The starting design is a 116-residue nanobody set against a PilZ domain-containing protein from Succinivibrionaceae. Everything said here about binding, structures and outcomes alike, comes from computational prediction rather than measurement.

Target sequence: MSGNKERRTFIRVELPIECRVILKGSVYDAKCLDLSATGMSLLLKNGSLAVGDSIQVISDDADDMPHIDAQAKVVRVIDPRSCKYGIKFEE

Starting nanobody: QVQLQESGGGLVQAGGSLRLSCAASGNTSSVVAMGWYRQAPGKEREFVAGIIFGFTNYADSVKGRFTISRDNAKNTVYLQMNSLKPEDTAVYYCAAQKFGDEPLYWGQGTQVTVSS

Computed backbone of the complex, before any changes:
Amino acid sequence: MSGNKERRTFIRVELPIECRVILKGSVYDAKCLDLSATGMSLLLKNGSLAVGDSIQVISDDADDMPHIDAQAKVVRVIDPRSCKYGIKFEE
Amino acid sequence: QVQLQESGGGLVQAGGSLRLSCAASGNTSSVVAMGWYRQAPGKEREFVAGIIFGFTNYADSVKGRFTISRDNAKNTVYLQMNSLKPEDTAVYYCAAQKFGDEPLYWGQGTQVTVSS
Repeated sequence: MSGNKERRTFIRVELPIECRVILKGSVYDAKCLDLSATGMSLLLKNGSLAVGDSIQVISDDADDMPHIDAQAKVVRVIDPRSCKYGIKFEE
Repeated sequence: QVQLQESGGGLVQAGGSLRLSCAASGNTSSVVAMGWYRQAPGKEREFVAGIIFGFTNYADSVKGRFTISRDNAKNTVYLQMNSLKPEDTAVYYCAAQKFGDEPLYWGQGTQVTVSS
């Protein structure tokens, strides 16, 4: 019975979230397209990233604090033509 | 190690409401995701609602009827269930996940029974 596997669904959000990416002091606008406890998919609005880049991701929350302010590493280029990347959160 | 304690389940008539609570205790500072799953008899456990970094997601079957929220000061997540249907009858499980970690922590479940 496959329902007993540890592939029980991760808690995830699939909606565009505006965010900023900081790489080596430069700031880029981005959208988070898919978010989990371990990482996200990013769509960069300007600039580009490469696998292995260390970045900071900050959500553009209008409230008193960003919901996301995390260090991350680019682990995958999903679509270089549309600047879509996979990132993994780091401590 | 995180312990999850659900409460608020029970018996309710169709069209009624219940509010579930799940309190997290232990080493909770890195818990960034909490949510609810449910399992009806003879069915697989399914996602109901989740909140991660303050963002919410819902299964299609509960959108517009259920609302998830989190009180970070109490490390407690809530599920407000309105317009309940007999099809919502299930054991509801709380789940939590730490930043950067794949394994989920699970509660022991609370029974929700919706009578027609």

Residues are numbered sequentially along each chain, without an antibody numbering scheme. The nanobody's CDR2 lays Ile52, Phe53 and Phe55 on a largely hydrophobic target surface that includes Ile11, Val13, Leu35 and Ile68. In CDR3, Phe99 rests on target Ala70, Phe89 and Glu91, while Gly100 forms a backbone hydrogen bond with target Ala37. CDR1 and framework Tyr37 add contacts around target Thr9, Ile11 and Ala37. Each candidate is made from and compared with the parent, the best design so far.

Problem: Is the p.Val32Tyr+p.Phe99Leu candidate predicted to bind more poorly than the parent?

Solution: Yes, more poorly. In CDR1, Val32 rests on target Ala37, whereas the bulkier tyrosine finds no steady partner. Leu99 keeps target Phe89 and Glu91 but loses Ala70. Either replacement could be responsible, and neither is kept.

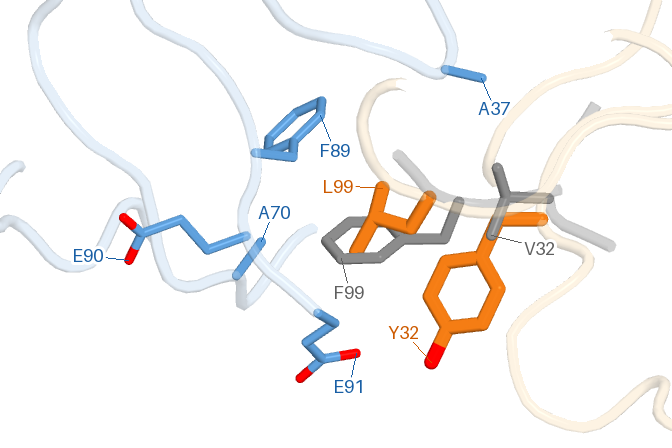
The p.Val32Tyr+p.Phe99Leu replacements near target Ala37, Ala70 and Phe89, with old side chains gray, new ones orange and target residues blue. Each close-up shows one of several predicted models, with close polar atoms joined by dashes; the text counts only contacts that most of the models share.

Problem: Is predicted binding improved by p.Phe99Ile?

Solution: It appears so, and this becomes the parent. Like leucine, isoleucine keeps target Phe89 and Glu91 and gives up Ala70, so that contact seems dispensable. Its compact, branched shape may fit better than a ring. The gain comes even though binder Asn57 leaves target Val13 and binder Asp101 nears the like charge of target Glu91.

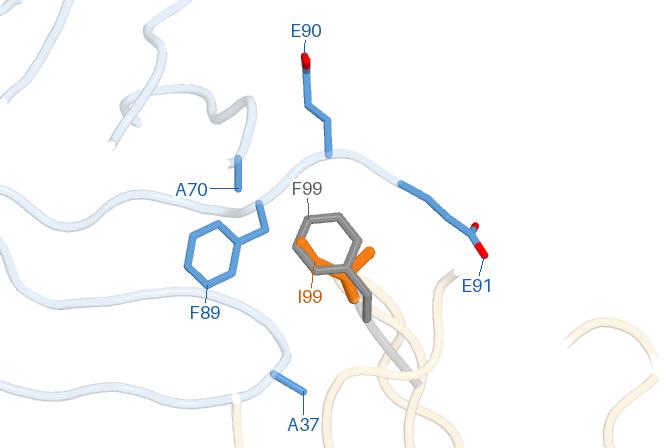
The p.Phe99Ile replacement beside target Ala70, Phe89 and Glu91.

Problem: Is the effect of p.Thr56Ala on predicted affinity enhancing, neutral or detrimental?

Solution: Neutral, so the parent stays. This CDR2 threonine only grazes target Val13, and alanine makes no lasting contact, so there seems little to lose.

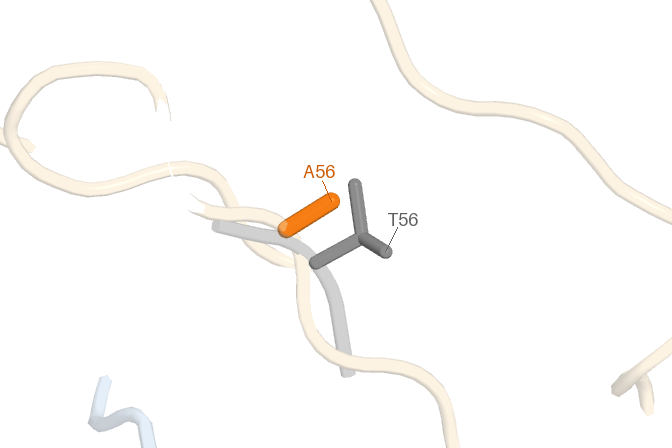
The p.Thr56Ala replacement, with no target residue near enough to draw.

Problem: Is p.Gly35Phe+p.Gln97Ile modelled as a poorer binder than the parent?

Solution: Yes, a poorer binder, and it is dropped. In CDR1, Phe35 reaches target Thr9 and Ile11, which glycine does not, and in CDR3, Ile97 meets target Ala37 as glutamine does. But the pose shifts: despite a new salt bridge to target Lys88, binder Val32 and Ile52 lose target Ala37. The added ring may push the partners out of register.

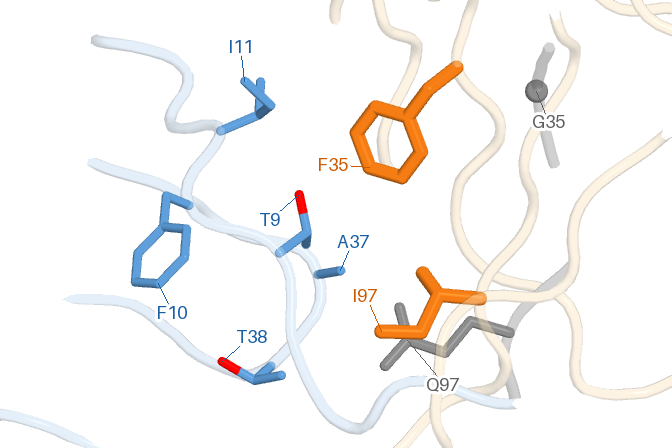
The p.Gly35Phe+p.Gln97Ile replacements near target Thr9, Ile11 and Ala37.

Problem: Does p.Ile52Leu improve modelled binding?

Solution: It appears so, and it is carried forward. Leucine retains target Ile11, Ser36 and Ala37 and adds Leu35, while the binder's framework Phe47 gains target Ile11. Moving the branch one carbon outward probably lets the same volume fit this hydrophobic patch more closely.

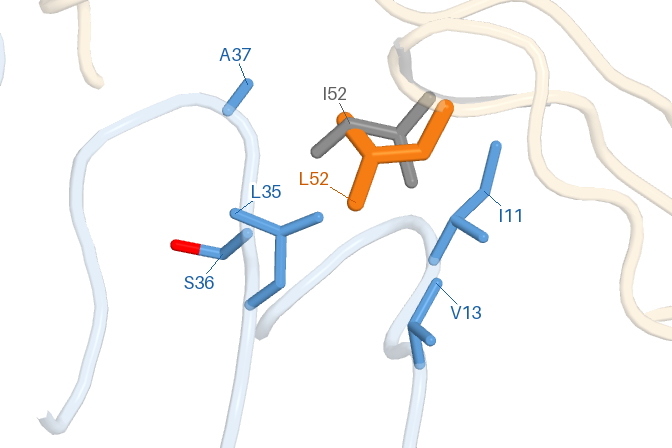
The p.Ile52Leu replacement among target Ile11, Leu35, Ser36 and Ala37.

Problem: How does p.Asp101Ser+p.Leu104Ile affect predicted affinity?

Solution: It enhances it, and both CDR3 replacements enter the parent. Asp101 sits near the negative target Glu91, whereas neutral serine lies against it without repulsion. Ile104 keeps target Phe10 but loses Glu6, and binder Leu52 gains target Arg12 and Val13. Charge relief is a plausible cause, though the pair is not separated.

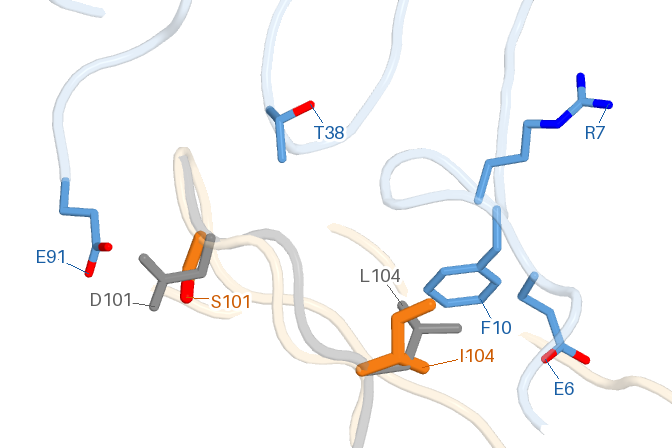
The p.Asp101Ser+p.Leu104Ile replacements near target Glu6, Phe10 and Glu91.

Problem: Is p.Leu52Phe+p.Phe55Val expected to bind more poorly than the parent?

Solution: Yes, far more poorly, and it is discarded. Phe52 loses target Arg12 and Ala37. Val55 trades target Val13, Ile17, Leu35, His67 and Ile68 for Met65 and Pro66. Binder Phe53 gains a backbone hydrogen bond, but Asn57 loses its bond to the target Arg12 backbone. The ring may be too bulky at 52, the valine too short at 55, or both.

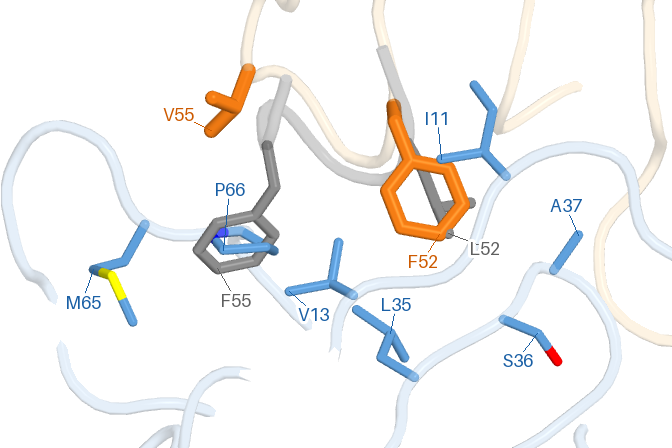
The p.Leu52Phe+p.Phe55Val replacements near target Ile11, Leu35, Met65 and Pro66.

Problem: Is predicted binding improved by p.Pro103Glu?

Solution: It appears not; it is about the same, and the parent stays. Neither side chain holds a target contact at this CDR3 position, so the new charge has no steady partner.

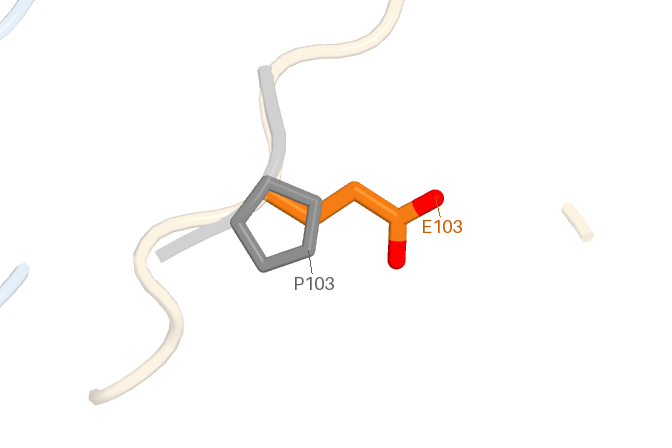
The p.Pro103Glu replacement, with no target residue within drawing range.

Problem: How should the computed effect of p.Ile51Gly+p.Leu52Met on affinity be classified?

Solution: Neutral, and neither is kept. Position 51 only brushes target Ile11 either way, and flexible methionine covers all of leucine's partners except target Val13. CDR2 also resettles: Phe55 loses target Ile17, Leu35 and His67 but gains Met65, while Phe53 gains target Pro66 and a backbone hydrogen bond with His67. These exchanges may cancel.

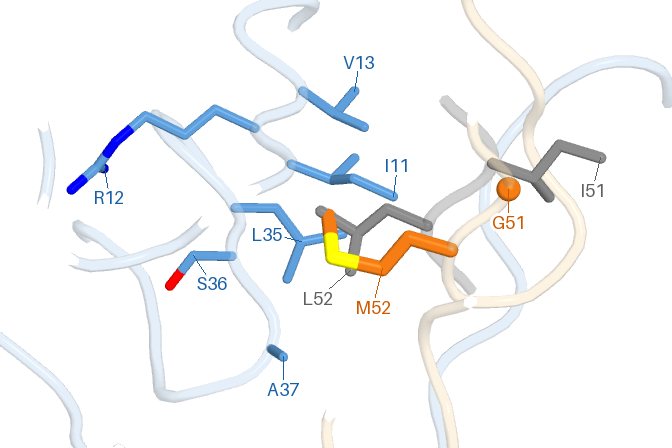
The p.Ile51Gly+p.Leu52Met replacements near target Ile11, Val13 and Leu35.

Problem: Is p.Phe53Pro+p.Phe55Tyr a poorer predicted binder than the parent?

Solution: Yes, far poorer, and it is dropped. The parent's two rings cover target residues including Leu35, Ile68 and Phe89. The candidate cannot be placed reliably, so its contacts are unknown. Proline removes a ring and constrains the backbone, and tyrosine brings a hydroxyl to a hydrophobic surface; either could disrupt CDR2.

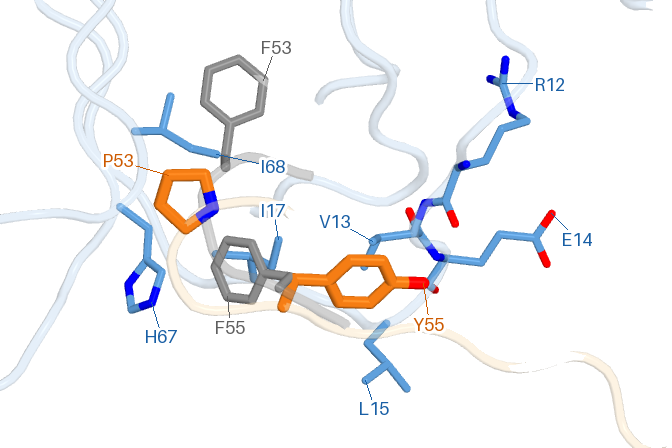
The p.Phe53Pro+p.Phe55Tyr candidate laid onto the parent's pose, near target Val13, Ile17 and Ile68.

Problem: Does p.Asn57Pro+p.Ile104Val improve modelled binding?

Solution: It appears not; little changes, and the parent stands. Position 57 exchanges a hydrogen bond to the target Arg12 backbone for nonpolar contact with target Val13, perhaps an even trade. The smaller Val104 still reaches target Phe10.

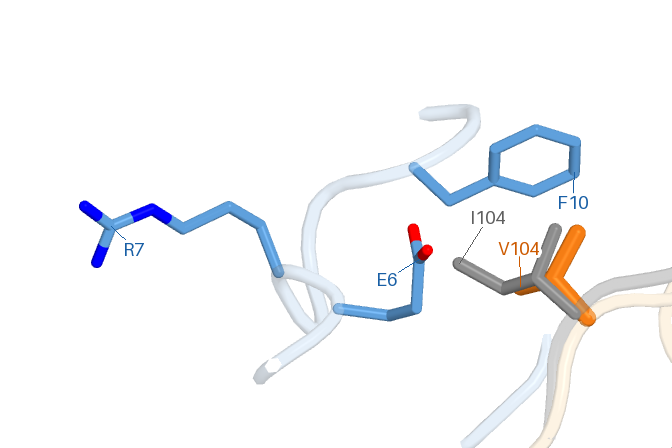
The p.Ile104Val replacement near target Glu6, Arg7 and Phe10.

Problem: Is p.Glu102Asp enhancing, neutral or detrimental to predicted affinity?

Solution: Neutral, and it is not retained. This CDR3 glutamate only skims target Thr38 and Lys88, and the shorter aspartate skims Thr38 alone. Neither acid seems to contribute much.

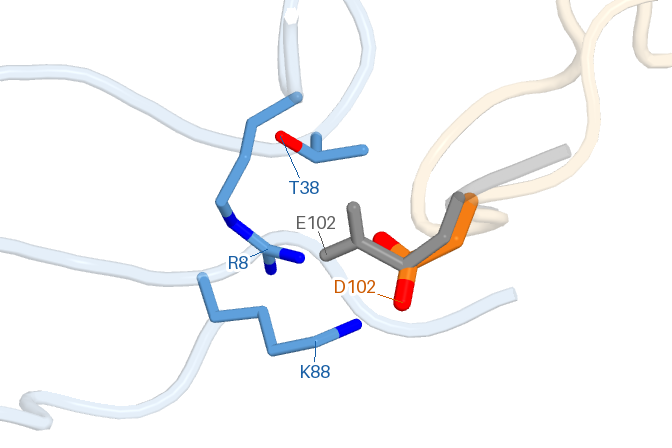
The p.Glu102Asp replacement near target Thr38 and Lys88.

Problem: Is p.Ala95Gly+p.Ser101Lys expected to be a poorer binder than the parent?

Solution: No, an equivalent one, and the parent stays. Lys101 adds a salt bridge to target Glu91, while losing the methyl at CDR3 position 95 loosens contact with target Phe10. The two may offset each other, or the salt bridge may be worth little, since charged groups must shed water to pair.

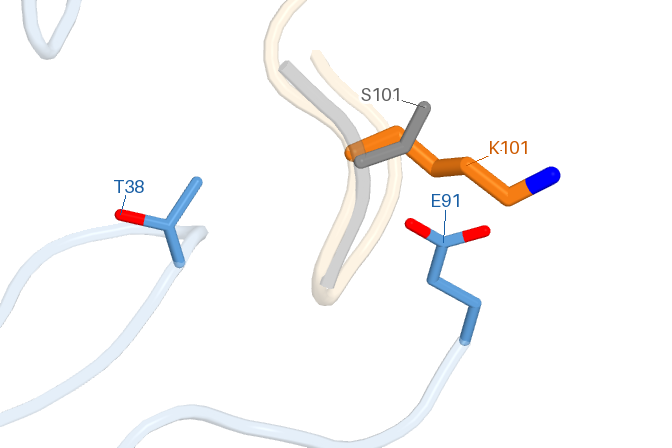
The p.Ser101Lys replacement near target Thr38 and Glu91.

Problem: Is predicted binding improved by p.Gly100Asn?

Solution: It appears not; binding worsens, and glycine stays. Asparagine preserves the backbone bond with target Ala37, still hydrogen-bonds to target Lys88, and adds both a hydrogen bond and packing with target Phe89. These contacts do not explain the loss. The loop may need a backbone shape that glycine adopts more easily.

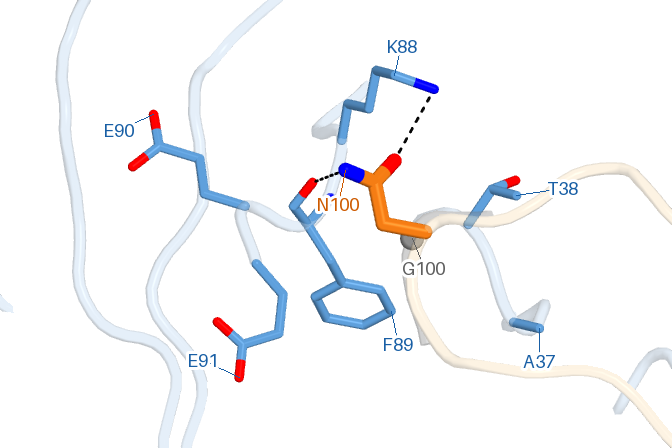
The p.Gly100Asn replacement among target Ala37, Lys88 and Phe89.

Problem: What effect does p.Ala33Leu have on computed affinity?

Solution: A neutral one, so the parent remains. In CDR1, leucine settles on target Ile11, which alanine only brushes. However, binder Tyr37 loses its packing and hydrogen bond with target Phe10, and Leu52 loses target Arg12, possibly cancelling the gain.

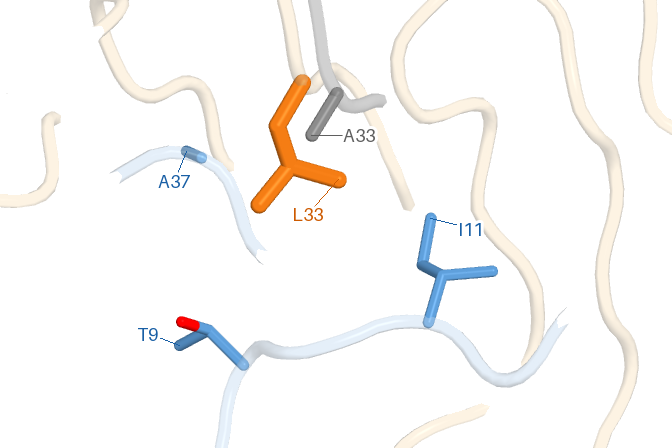
The p.Ala33Leu replacement near target Thr9, Ile11 and Ala37.

Problem: Is p.Phe55Leu+p.Asn57Leu modelled as a poorer binder than the parent?

Solution: No, a better one, and it becomes the parent. Leu55 keeps target Val13 and moves from Ile17, Leu35, His67 and Ile68 to Met65 and Pro66. Leu57 gives up the hydrogen bond to target Arg12 and also rests on Val13. Binder Leu52 loses target Val13 and Ala37, while Phe53 gains target Pro66 and the His67 backbone bond. That bond also forms in candidates that do not improve, so the paired leucines around Val13 are a likelier explanation.

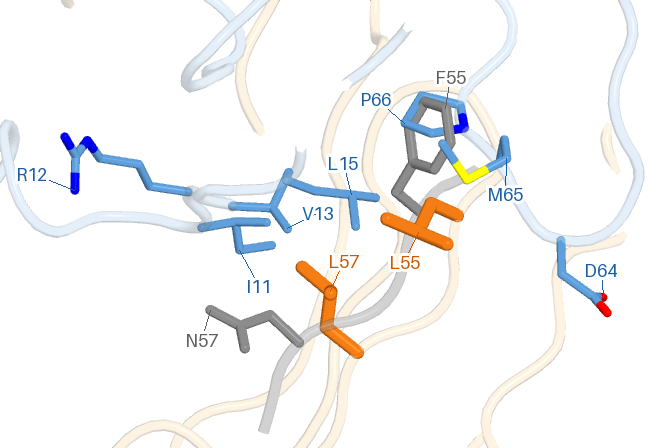
The p.Phe55Leu+p.Asn57Leu replacements near target Val13, Met65 and Pro66.

Problem: Does p.Ala96Val improve predicted binding?

Solution: It appears not; there is little difference, and it is not kept. Both side chains only graze target Phe10 from CDR3. Binder Ala33 gains contact with that ring, without evident benefit.

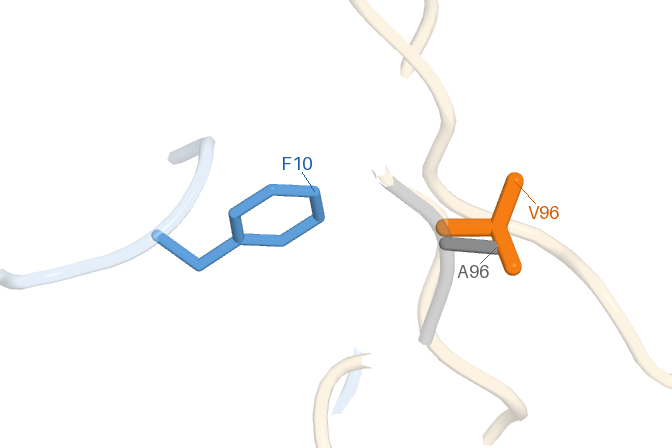
The p.Ala96Val replacement beside target Phe10.

Problem: Is p.Pro103Asp enhancing, neutral or detrimental to modelled affinity?

Solution: Neutral, and the parent stays. Unlike proline, aspartate forms salt bridges with target Lys5 and Arg7, and nearby binder residues engage target Asn4 and Glu6, though binder Ser101 loses target Glu91. Contacts with this polar, possibly mobile end of the target may be worth little.

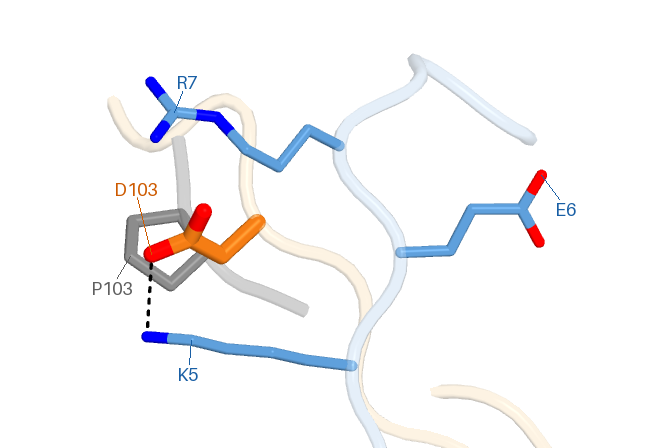
The p.Pro103Asp replacement near target Lys5, Glu6 and Arg7.

Problem: Is p.Ser29Phe+p.Ile99Phe predicted to bind more poorly than the parent?

Solution: Yes, far more poorly, and it is dropped. CDR1 position 29 has no steady partner either way. Phe99 regains target Ala70 alongside Phe89, but binder Phe53 loses target Ile68, Phe89 and the His67 backbone bond. The two rings may compete for space, which fits the earlier preference for Ile99, although Phe29 cannot be ruled out.

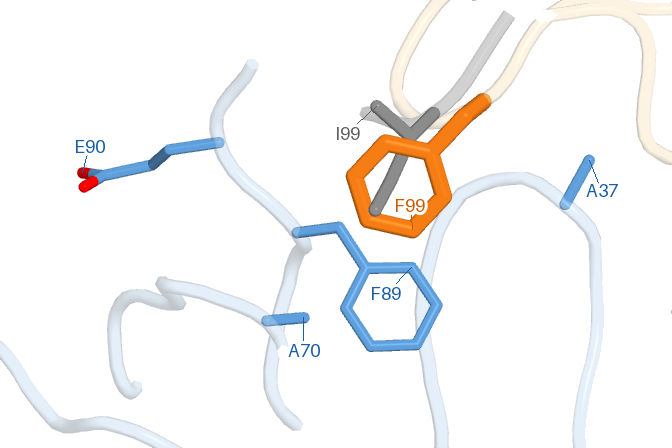
The p.Ile99Phe replacement near target Ala37, Ala70 and Phe89.

The best design overall carries p.Ile52Leu+p.Phe55Leu+p.Asn57Leu+p.Phe99Ile+p.Asp101Ser+p.Leu104Ile. It is predicted to bind far better than the start, with a confidently modelled interface.

Final nanobody: QVQLQESGGGLVQAGGSLRLSCAASGNTSSVVAMGWYRQAPGKEREFVAGILFGLTLYADSVKGRFTISRDNAKNTVYLQMNSLKPEDTAVYYCAAQKIGSEPIYWGQGTQVTVSS

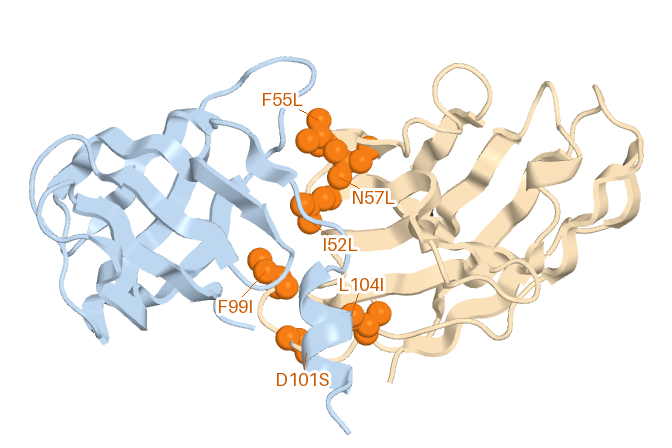
The final complex, with the target pale blue, the binder pale orange and side chains that differ from the start as orange spheres.

For this target, the predictions favor well-fitted hydrophobic side chains over added bulk or charge. CDR2 carries much of the interface: leucine at 52 against target Ile11 and Leu35, phenylalanine at 53 over target Leu35, Pro66, Ile68 and Phe89, and leucines at 55 and 57 around target Val13. In CDR3 they favor isoleucine at 99 against target Phe89, glycine at 100 for backbone bonds to target Ala37 and Lys88, a non-acidic residue at 101 beside target Glu91, and an aliphatic side chain at 104 on target Phe10.

They disfavor asparagine at 100 and phenylalanine at 99. Aromatic rings at 32, 35 or 52, proline at 53, and valine or tyrosine at 55 also look risky, though each appears only alongside another replacement. Extra salt bridges and changes at peripheral positions 56, 96, 102 and 103 bring no predicted gain.